# A helix and a strand laid against an aspartic peptidase domain

The binder covers a mixed surface on its target, the Aspartic peptidase DDI1-type domain-containing protein from Platyhelminthes. Near the middle stands an exposed tryptophan flanked by arginines. Beside it run a strand edge and a greasy patch, and beyond them lie an acidic loop and a helix near the far end of the chain. The binder is a minibinder of 77 residues. All structures and binding outcomes here are computed predictions; nothing has been measured.

Target sequence: MESAMEYYPETFGEVTMLYVNVEVNGHPIKAFVDSGAQTTIMSTCCAKRCNLERLIDKRWAGMAYGVGTQSIIGRVHQAELKIGKALIPSSFVVLENQPMDLMIGLDMLKRHRCCIDLRNNVLVVGDLATVPFLPESELPTFARHPEQARRPSGSDAVFETLTDEQKVKVTILTSQNIPRTQAITLLKSCGWDTDAAYLKYQHTIP

Starting binder sequence: SDYSEELKEFLEEQAEYIQDIFSYLLRYNGGSSASSGKPFVYEFQYEDDDDDESRYFYFIFEVKDGKVVFSGVIPRN

Structure prediction before any mutation:
């Protein structure tokens, strides 16, 4: 069966499968290395498995809307990451429901003066370690992207008449899979209170 | 809006932090059609250490030329 992966741009660059073995608190992690990402991300599942939950700074927690609804659990400011023989301080954002355990972004690559050496197929971590990128046989299964958001159609005219604050509230609701027209109606009926509108929506679900 | 210099600096730091997270989400969860002008919104609760008053902010981002761009911050009342 043919898959969309064979025809999408994800076969360029970001699916080059650059993974390294790392460890946190004795727990092995296959970490994805992506110099195209500005920040380093760990899944909540990985953080729990590695006993990092108490290090998560919840002052950086929040909710993100627009690319689905995404819970941001918080930030780990410093945890020791073992790459080869190197023990390096690492920092990252903990996100709920991520397909990857750990993605090492440009922030960490720069901080530790890393070199992605595709000639020798290694990651050089400053002057501390050199480790191989994993061969294809050891790569984890890459999770598929959710389907792209559809362009709304029937509610566009009404949406464009809204204030910026109202547009934000509509976006919050549509990110939770409420159709735009219904989101606007709910918000109007609830005095533009997103919590009340969402609660009212929940009572209309069979 | 007339925020203190400390709050302004903190809000700017939050905007950078969240911009990077949205760039990641768009890259791995959102896909290219998000460039159709749909705003991305981050809801953040600001708490001073021992203050009993919470302030909420909405950070607005858009996709311009395939990049996530911070558009502004709006207080939630």
């Amino acid at each position: 069966m043919e898959s969309a992966m064979e025809y999408y741009p994800e076969t360029f660059g970001e699916v080059t499968m650059l993974y390294v073995n790392v460890e946190v608190n004795g727990h092995p992690i296959k970490a994805f290395v992506d110099s195209g990402a500005q920040t380093t991300i760990m899944s909540t599942c990985c953080a729990k498995r590695c006993n990092l939950e108490r290090l998560i700074d919840k002052r950086w927690a929040g909710m993100a809307y627009g690319v689905g609804t995404q819970s941001i659990i918080g930030r780990v400011h410093q945890a020791e990451l073992k790459i080869g023989k190197a023990l390096i301080p690492s920092s990252f954002v903990v996100l709920e429901n991520q397909p990857m355990d750990l993605m090492i972004g440009l922030d960490m690559l720069k901080r530790h003066r890393c070199c992605i050496d595709l000639r020798n197929n290694v990651l050089v971590v400053g002057d501390l370690a050199t480790v191989p990128f994993l061969p294809e046989s050891e790569l984890p299964t890459f999770a598929r992207h959710p389907e792209q958001a559809r362009r709304p159609s029937g509610s566009d005219a009404v949406f464009e008449t809204l204030t910026d604050e109202q547009k934000v509230k509509v976006t919050i609701l549509t990110s939770q899979n409420i159709p735009r027209t219904q989101a606007i109606t709910l918000l109007k009926s609830c005095g533009w209170d997103t919590d009340a509108a969402y609660l009212k929506y929940q009572h209309t679900i069979p | 809006s007339d925020y203190s210099e400390e709050l302004k600096e903190f809000l700017e730091e939050q905007a950078e932090y969240i911009q990077d997270i949205f760039s990641y989400l768009l890259r791995y969860n959102g896909g290219s059609s998000a460039s159709s002008g749909k705003p991305f919104v981050y809801e953040f609760q600001y708490e001073d250490d021992d203050d009993d008053e919470s302030r909420y902010f909405y950070f607005i981002f858009e996709v311009k030329d395939g990049k996530v761009v911070f558009s502004g911050v709006i207080p939630r009342n």

In the starting model, the binder's first helix crosses the target's W60, the patch formed by I72, V93 and L95, and the loop holding D34. Binder strand 1 pairs with the target strand at M63 and Y65, while Y58 and I60 on strand 2 rest against the target helix at V168. This design is the first template; each trial changes the current template, which is replaced only when a variant is predicted to improve on it.

## Trial 1: Y28Q

Y28 lies near the end of helix 1, and the mutation replaces its aromatic ring with a smaller polar amide. The variant is predicted to bind about as tightly as the template, which stays in place. Y28 packs against the target's F32, M100 and M103 and hydrogen-bonds to D34; Q28 only grazes M100. Elsewhere, the binder's N29 gains packing on V67 and E43 a hydrogen bond to Y65, which may offset the loss.

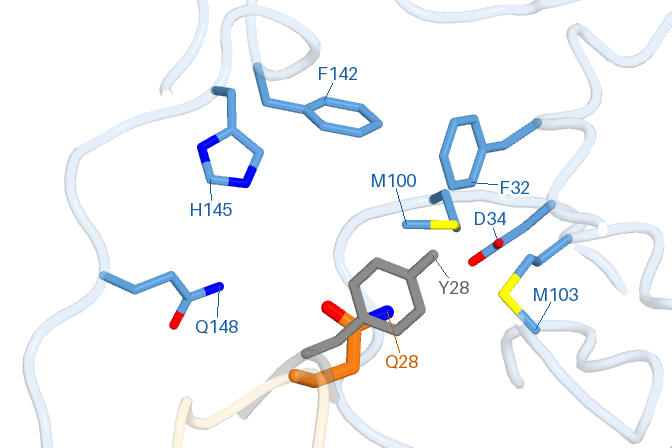
Close-up of Y28Q, with target residues F32, D34, M100 and M103 among those drawn. Dashes in these pictures mark polar contacts in a single prediction; the text counts only contacts that most of the models share.

## Trial 2: I60V

I60 sits on strand 2, facing the target's helix, and valine trims it slightly. No real change in binding is predicted, and the template is kept. Both side chains pack on the target's V168, so the small loss of bulk appears to be tolerated in this greasy contact.

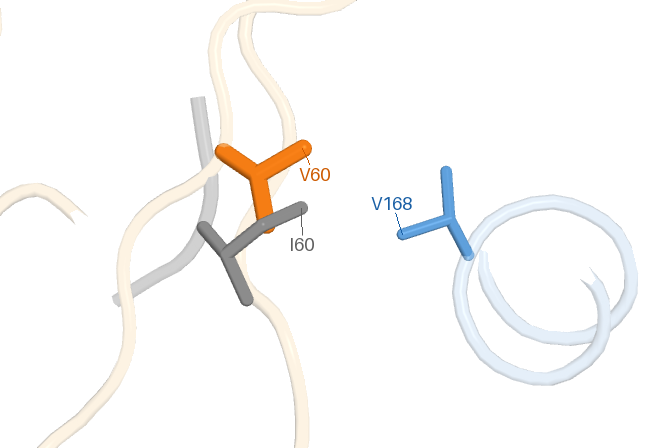
Close-up of I60V beside target residue V168.

## Trial 3: Y17F + D20N + Y42M

Two of these mutations are on helix 1 and the third, Y42M, is on strand 1. Together they are predicted to bind far more weakly, so the template is unchanged. F17 loses the hydrogen bond that Y17 makes to the backbone of W60 but still packs on W60 and V93. N20 keeps its neighbors Q38 and T39. M42 loses the hydrogen bond to the backbone of A61 and the packing on G62 and M63, and the whole binder shifts in the model. Losing two tyrosine hydroxyls may contribute, but the trial cannot separate the three mutations.

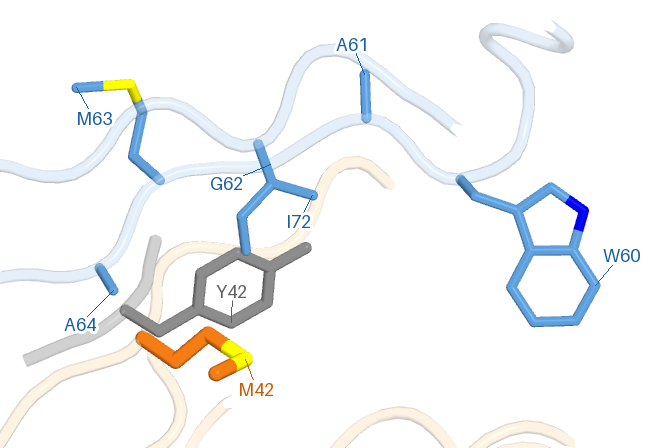
Close-up of Y42M, with target residues W60, A61, G62, M63, A64 and I72.

## Trial 4: Q14E

Q14 is on helix 1 over W60, and the mutation exchanges a neutral amide for an acid of similar size. The variant is predicted to bind more tightly and becomes the template. Q14 only packs on W60; E14 keeps that contact, adds a hydrogen bond to W60 and forms a salt bridge with R75. The binder's E9 and E13 also gain salt bridges with R59, while Y17 and Y42 lose their hydrogen bonds to the target's backbone at W60 and A61. The likely reason is charge: an acid suits a surface rich in arginine.

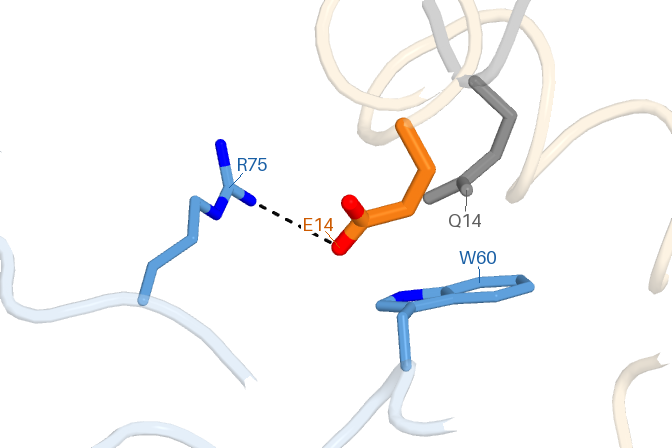
Close-up of Q14E, with target residues W60 and R75.

## Trial 5: I18T

I18 is one helical turn beyond E14, and threonine makes it smaller and more polar. Binding is predicted to be far weaker, and the Q14E template remains. I18 merely brushes the target's I72, and T18 has no steady contact at all. Yet the binder shifts, and E9 and E13 lose their salt bridges with R59. So slight a contact does not explain so large an effect; the residue may matter more to the binder's own fold.

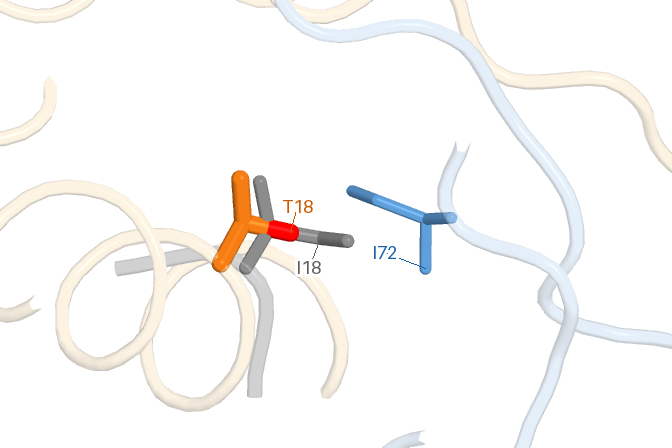
Close-up of I18T, with target residue I72.

## Trial 6: Y28M + G30H + V41N

These mutations fall at the end of helix 1, in the loop after it and on strand 1. The combination is predicted to bind far more weakly, and the template does not change. M28 gives up the hydrogen bond to D34 and most of the packing on F32 and M100. Position 30 has no steady target contact before or after. N41 keeps its backbone pairing with Y65 but loses V168 and I172, where a polar side chain is a plausible misfit. The binder also shifts, so no single mutation can be blamed.

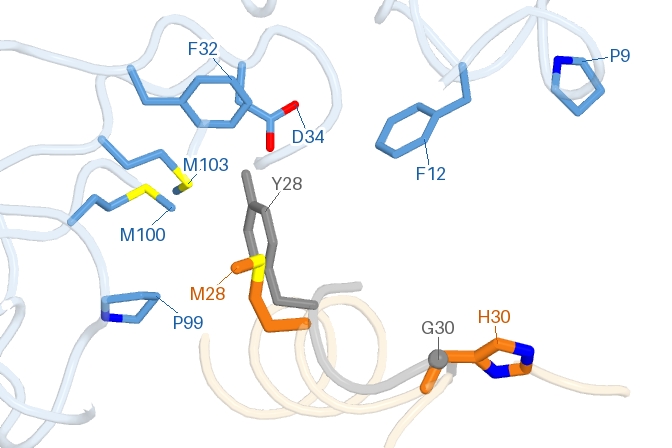
Close-up of Y28M and G30H, with target residues F32, D34, P99, M100 and M103 among those drawn.

## Trial 7: E13K

On helix 1, this mutation reverses the charge of a residue facing the target's R59. The variant is predicted to bind far more weakly, leaving the template as it was. E13 forms a salt bridge with R59, whereas K13 has no steady contact. E9 loses its own salt bridge with R59 and its packing on W60. Repulsion between lysine and arginine is the natural inference.

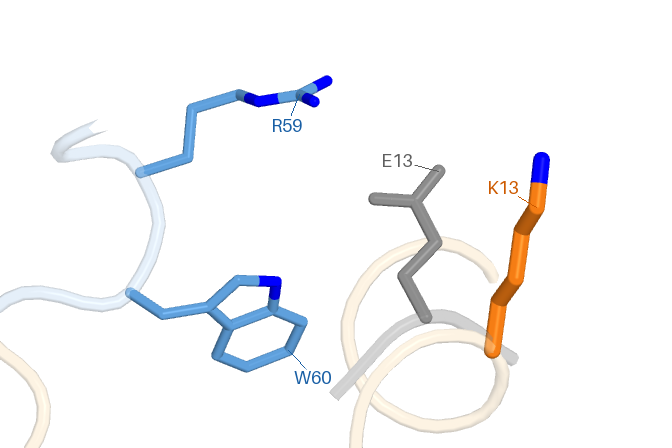
Close-up of E13K, with target residues R59 and W60.

## Trial 8: Y17L + P39L + Y42F

One mutation is on helix 1 and two are on strand 1; all three leave greasy side chains. Together they are predicted to bind more tightly, and this variant becomes the template. L17 packs on R75 and V93 just as Y17 does. L39 stays on K167 and trades V168 for T171. F42 keeps G62 and I72 but gives up the hydrogen bond to the backbone of W60. Nearby, E13 gains packing on W60 and F44 on R59. Greasy side chains appear to suit these positions, though the gain cannot be assigned to any one of them.

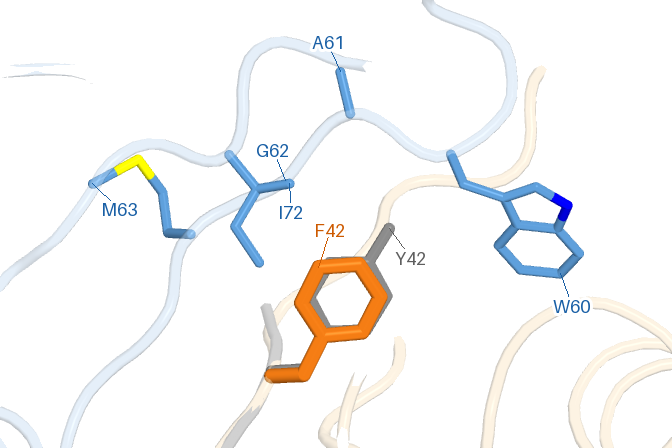
Close-up of Y42F, with target residues W60, A61, G62, M63 and I72.

## Trial 9: L39N + E43H + F44L

All three mutations are on strand 1. Binding is predicted to be far weaker, so the trial 8 design stays as the template. N39 leaves K167 and T171 and barely reaches G66. H43 keeps the backbone pairing with M63 but loses the hydrogen bond and packing on Y65. L44 holds W60 but not R59 or A61. Lost side-chain bulk at positions 39 and 44 may contribute, with the shares unresolved.

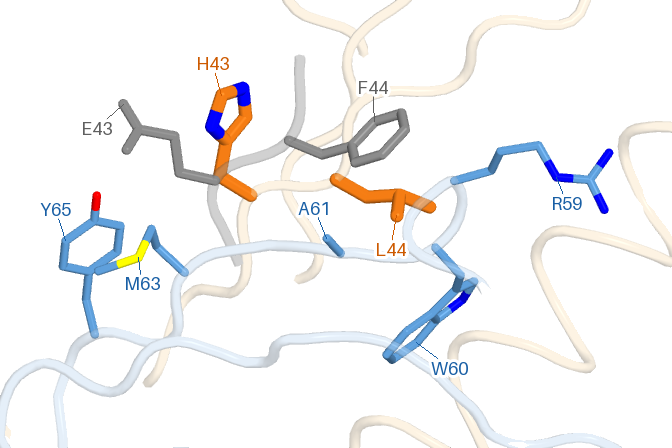
Close-up of E43H and F44L, with target residues R59, W60, A61, M63 and Y65.

## Trial 10: E14V + Y24L + N29Q

This trial changes three helix 1 positions. The variant is predicted to match the template closely, and the template is retained. V14 still packs on W60 but cannot form the salt bridge with R75. L24 keeps I41 and M103 while losing L95 and Q98. Q29 gains packing on V67 and a hydrogen bond to Q70. These gains may balance the losses, though the combination could hide opposing effects.

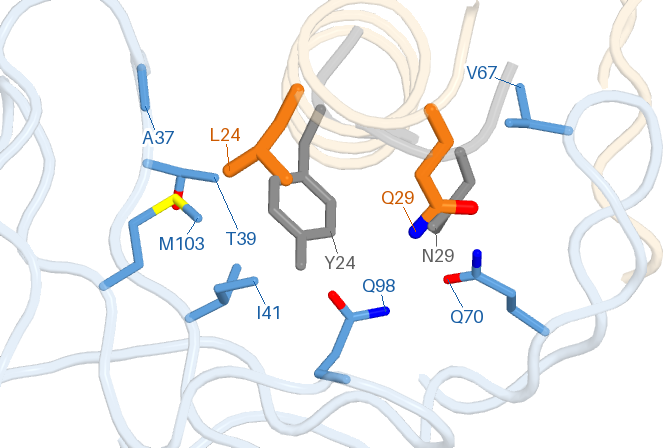
Close-up of Y24L and N29Q, with target residues I41, V67, Q70, Q98 and M103 among those drawn.

## Trial 11: Y28Q + S35E + K38H

Y28Q returns on the current template, joined by a loop mutation and one at the start of strand 1. The trio is predicted to bind more tightly and becomes the template. Q28 loses the packing on F32 and M100 and only skims D34. Position 35 has no steady target contact in either form. H38 gains a hydrogen bond to the backbone of G66, and R27 gains one to the backbone of G36. These new polar contacts may help, but the credit stays shared.

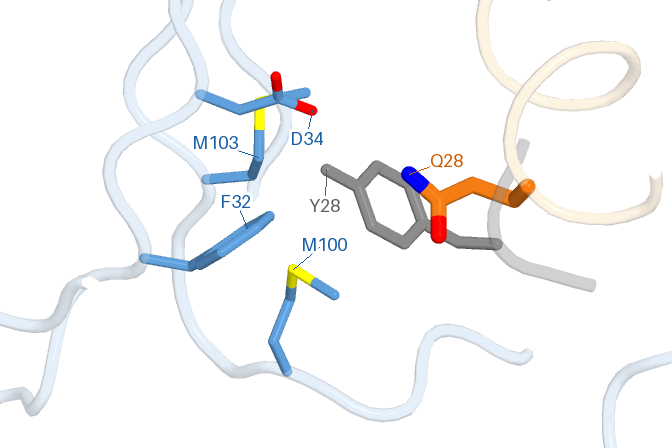
Close-up of Y28Q, with target residues F32, D34, M100 and M103.

## Trial 12: L17D + I21N + H38T

Two greasy helix 1 residues become polar here, and the histidine on strand 1 becomes threonine. The variant is predicted to bind far more weakly, and the trial 11 design remains the template. D17 leaves T39, R75 and V93 for W60. N21 abandons I72 and V93. T38 swaps the hydrogen bond to the backbone of G66 for packing on P152. Polar groups probably fit the greasy I72 and V93 patch poorly, although the binder shifts and the mutations are not separated.

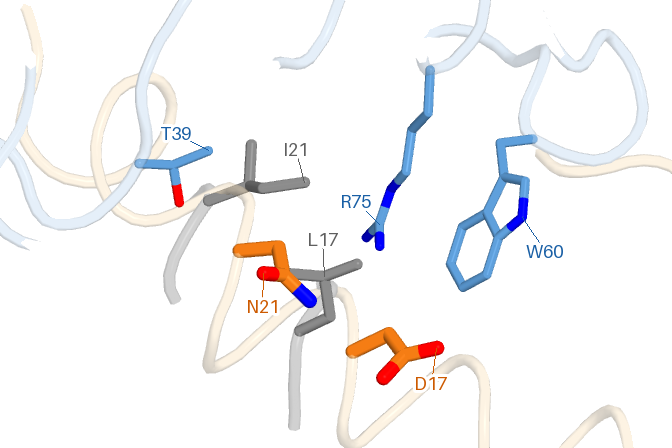
Close-up of I21N and L17D, with the old binder laid onto the new pose and target residues T39, W60 and R75.

## Trial 13: L17K + S32L + L39I

These mutations touch helix 1, the loop and strand 1. Together they are predicted to bind far more weakly, and the template holds. K17 keeps contact with R75 but loses T39 and V93, and places like charges close together. L32 drops the contact with P152, and I39 moves from K167 to F159. Charge repulsion at R75 is a likely contributor, not an isolated cause.

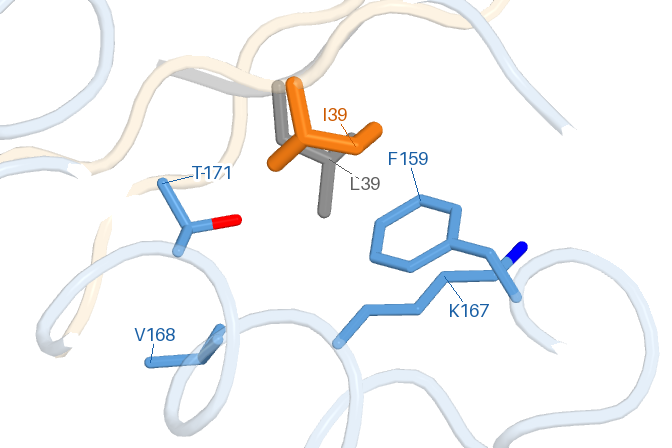
Close-up of L39I, with target residues F159, K167, V168 and T171.

## Trial 14: E14P + I18L + L39M

Two mutations are on helix 1 and one is on strand 1. The variant is predicted to bind more weakly, so the template stands. P14 still packs on W60 but loses the salt bridge with R75, and E9 loses both R59 and W60. L18 brushes I72 as I18 does, and M39 keeps K167. Proline fits poorly inside a helix, which may account for some of the loss.

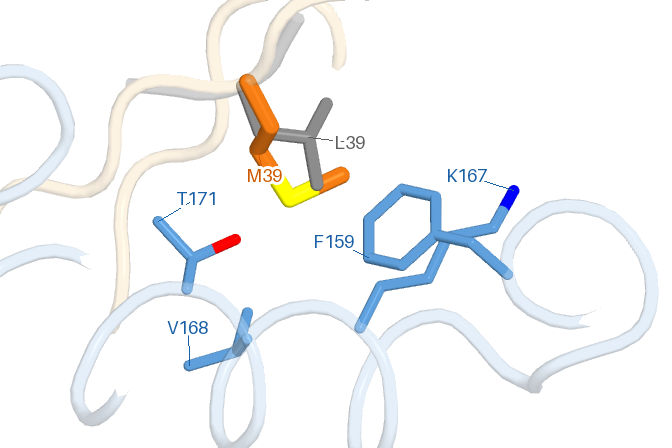
Close-up of L39M, with target residues F159, K167, V168 and T171.

## Trial 15: Y58M

Y58 is on strand 2 against the target's helix, and methionine removes its aromatic ring. Binding is predicted to be far weaker, and the template is kept. M58 still packs on V168 but loses I172. E9 and E13 also lose contacts around R59 and W60, at a distance that the mutation does not explain. The broad ring may simply fill this site better.

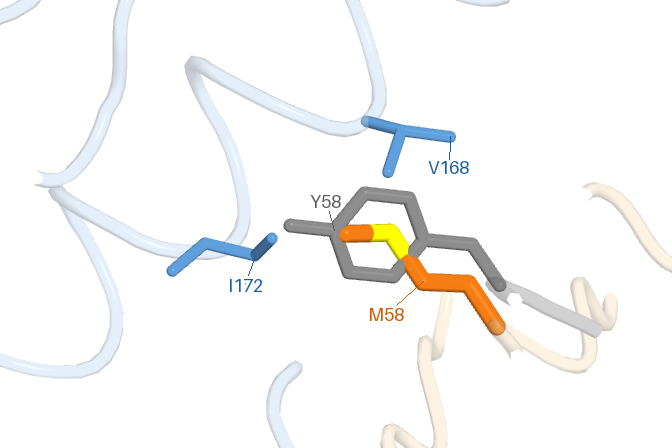
Close-up of Y58M, with target residues V168 and I172.

## The final design

The best design is the trial 11 variant, which carries Q14E, Y17L, Y28Q, S35E, K38H, P39L and Y42F. It is predicted to bind far more tightly than the starting design.

Final binder sequence: SDYSEELKEFLEEEAELIQDIFSYLLRQNGGSSAESGHLFVFEFQYEDDDDDESRYFYFIFEVKDGKVVFSGVIPRN

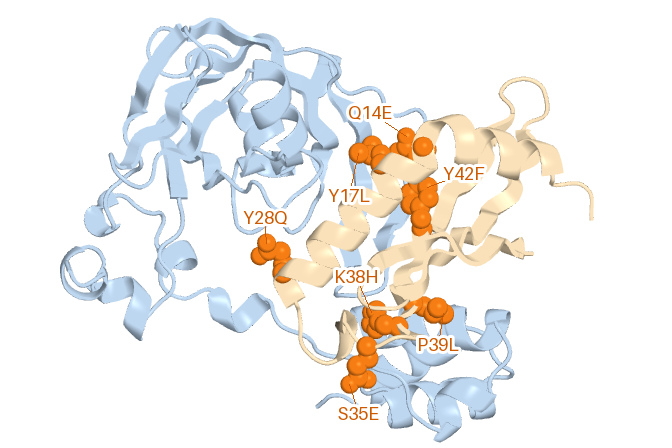
The whole final complex, with the target in pale blue, the binder in pale orange and the side chains that differ from the start as orange spheres.

## What this target wants from a binder

The predictions favor acids on the part of helix 1 that faces the target's R59, W60 and R75. Q14E helps alone and E13K hurts alone, so positive charge is best avoided there. The acid at 14 may not be indispensable, since E14V appears in a combination that holds its level.

Further along the helix, positions 17 and 21 meet V93, with I72 also beside 21, and seem to want greasy side chains. Leucine at 17 belongs to a favorable combination, while aspartate, lysine and asparagine appear only in unfavorable ones. I18 is worth keeping despite its faint contact, because threonine alone is costly. Position 28 tolerates glutamine.

On strand 1, the predictions favor leucine at 39, phenylalanine at 42 and 44, and valine at 41, alongside backbone pairing with M63 and Y65. This advice is tentative, because every mutation there was tried in company. On strand 2, the evidence is cleaner: keep the tyrosine at 58 against V168 and I172, and a modest greasy residue, isoleucine or valine, at 60.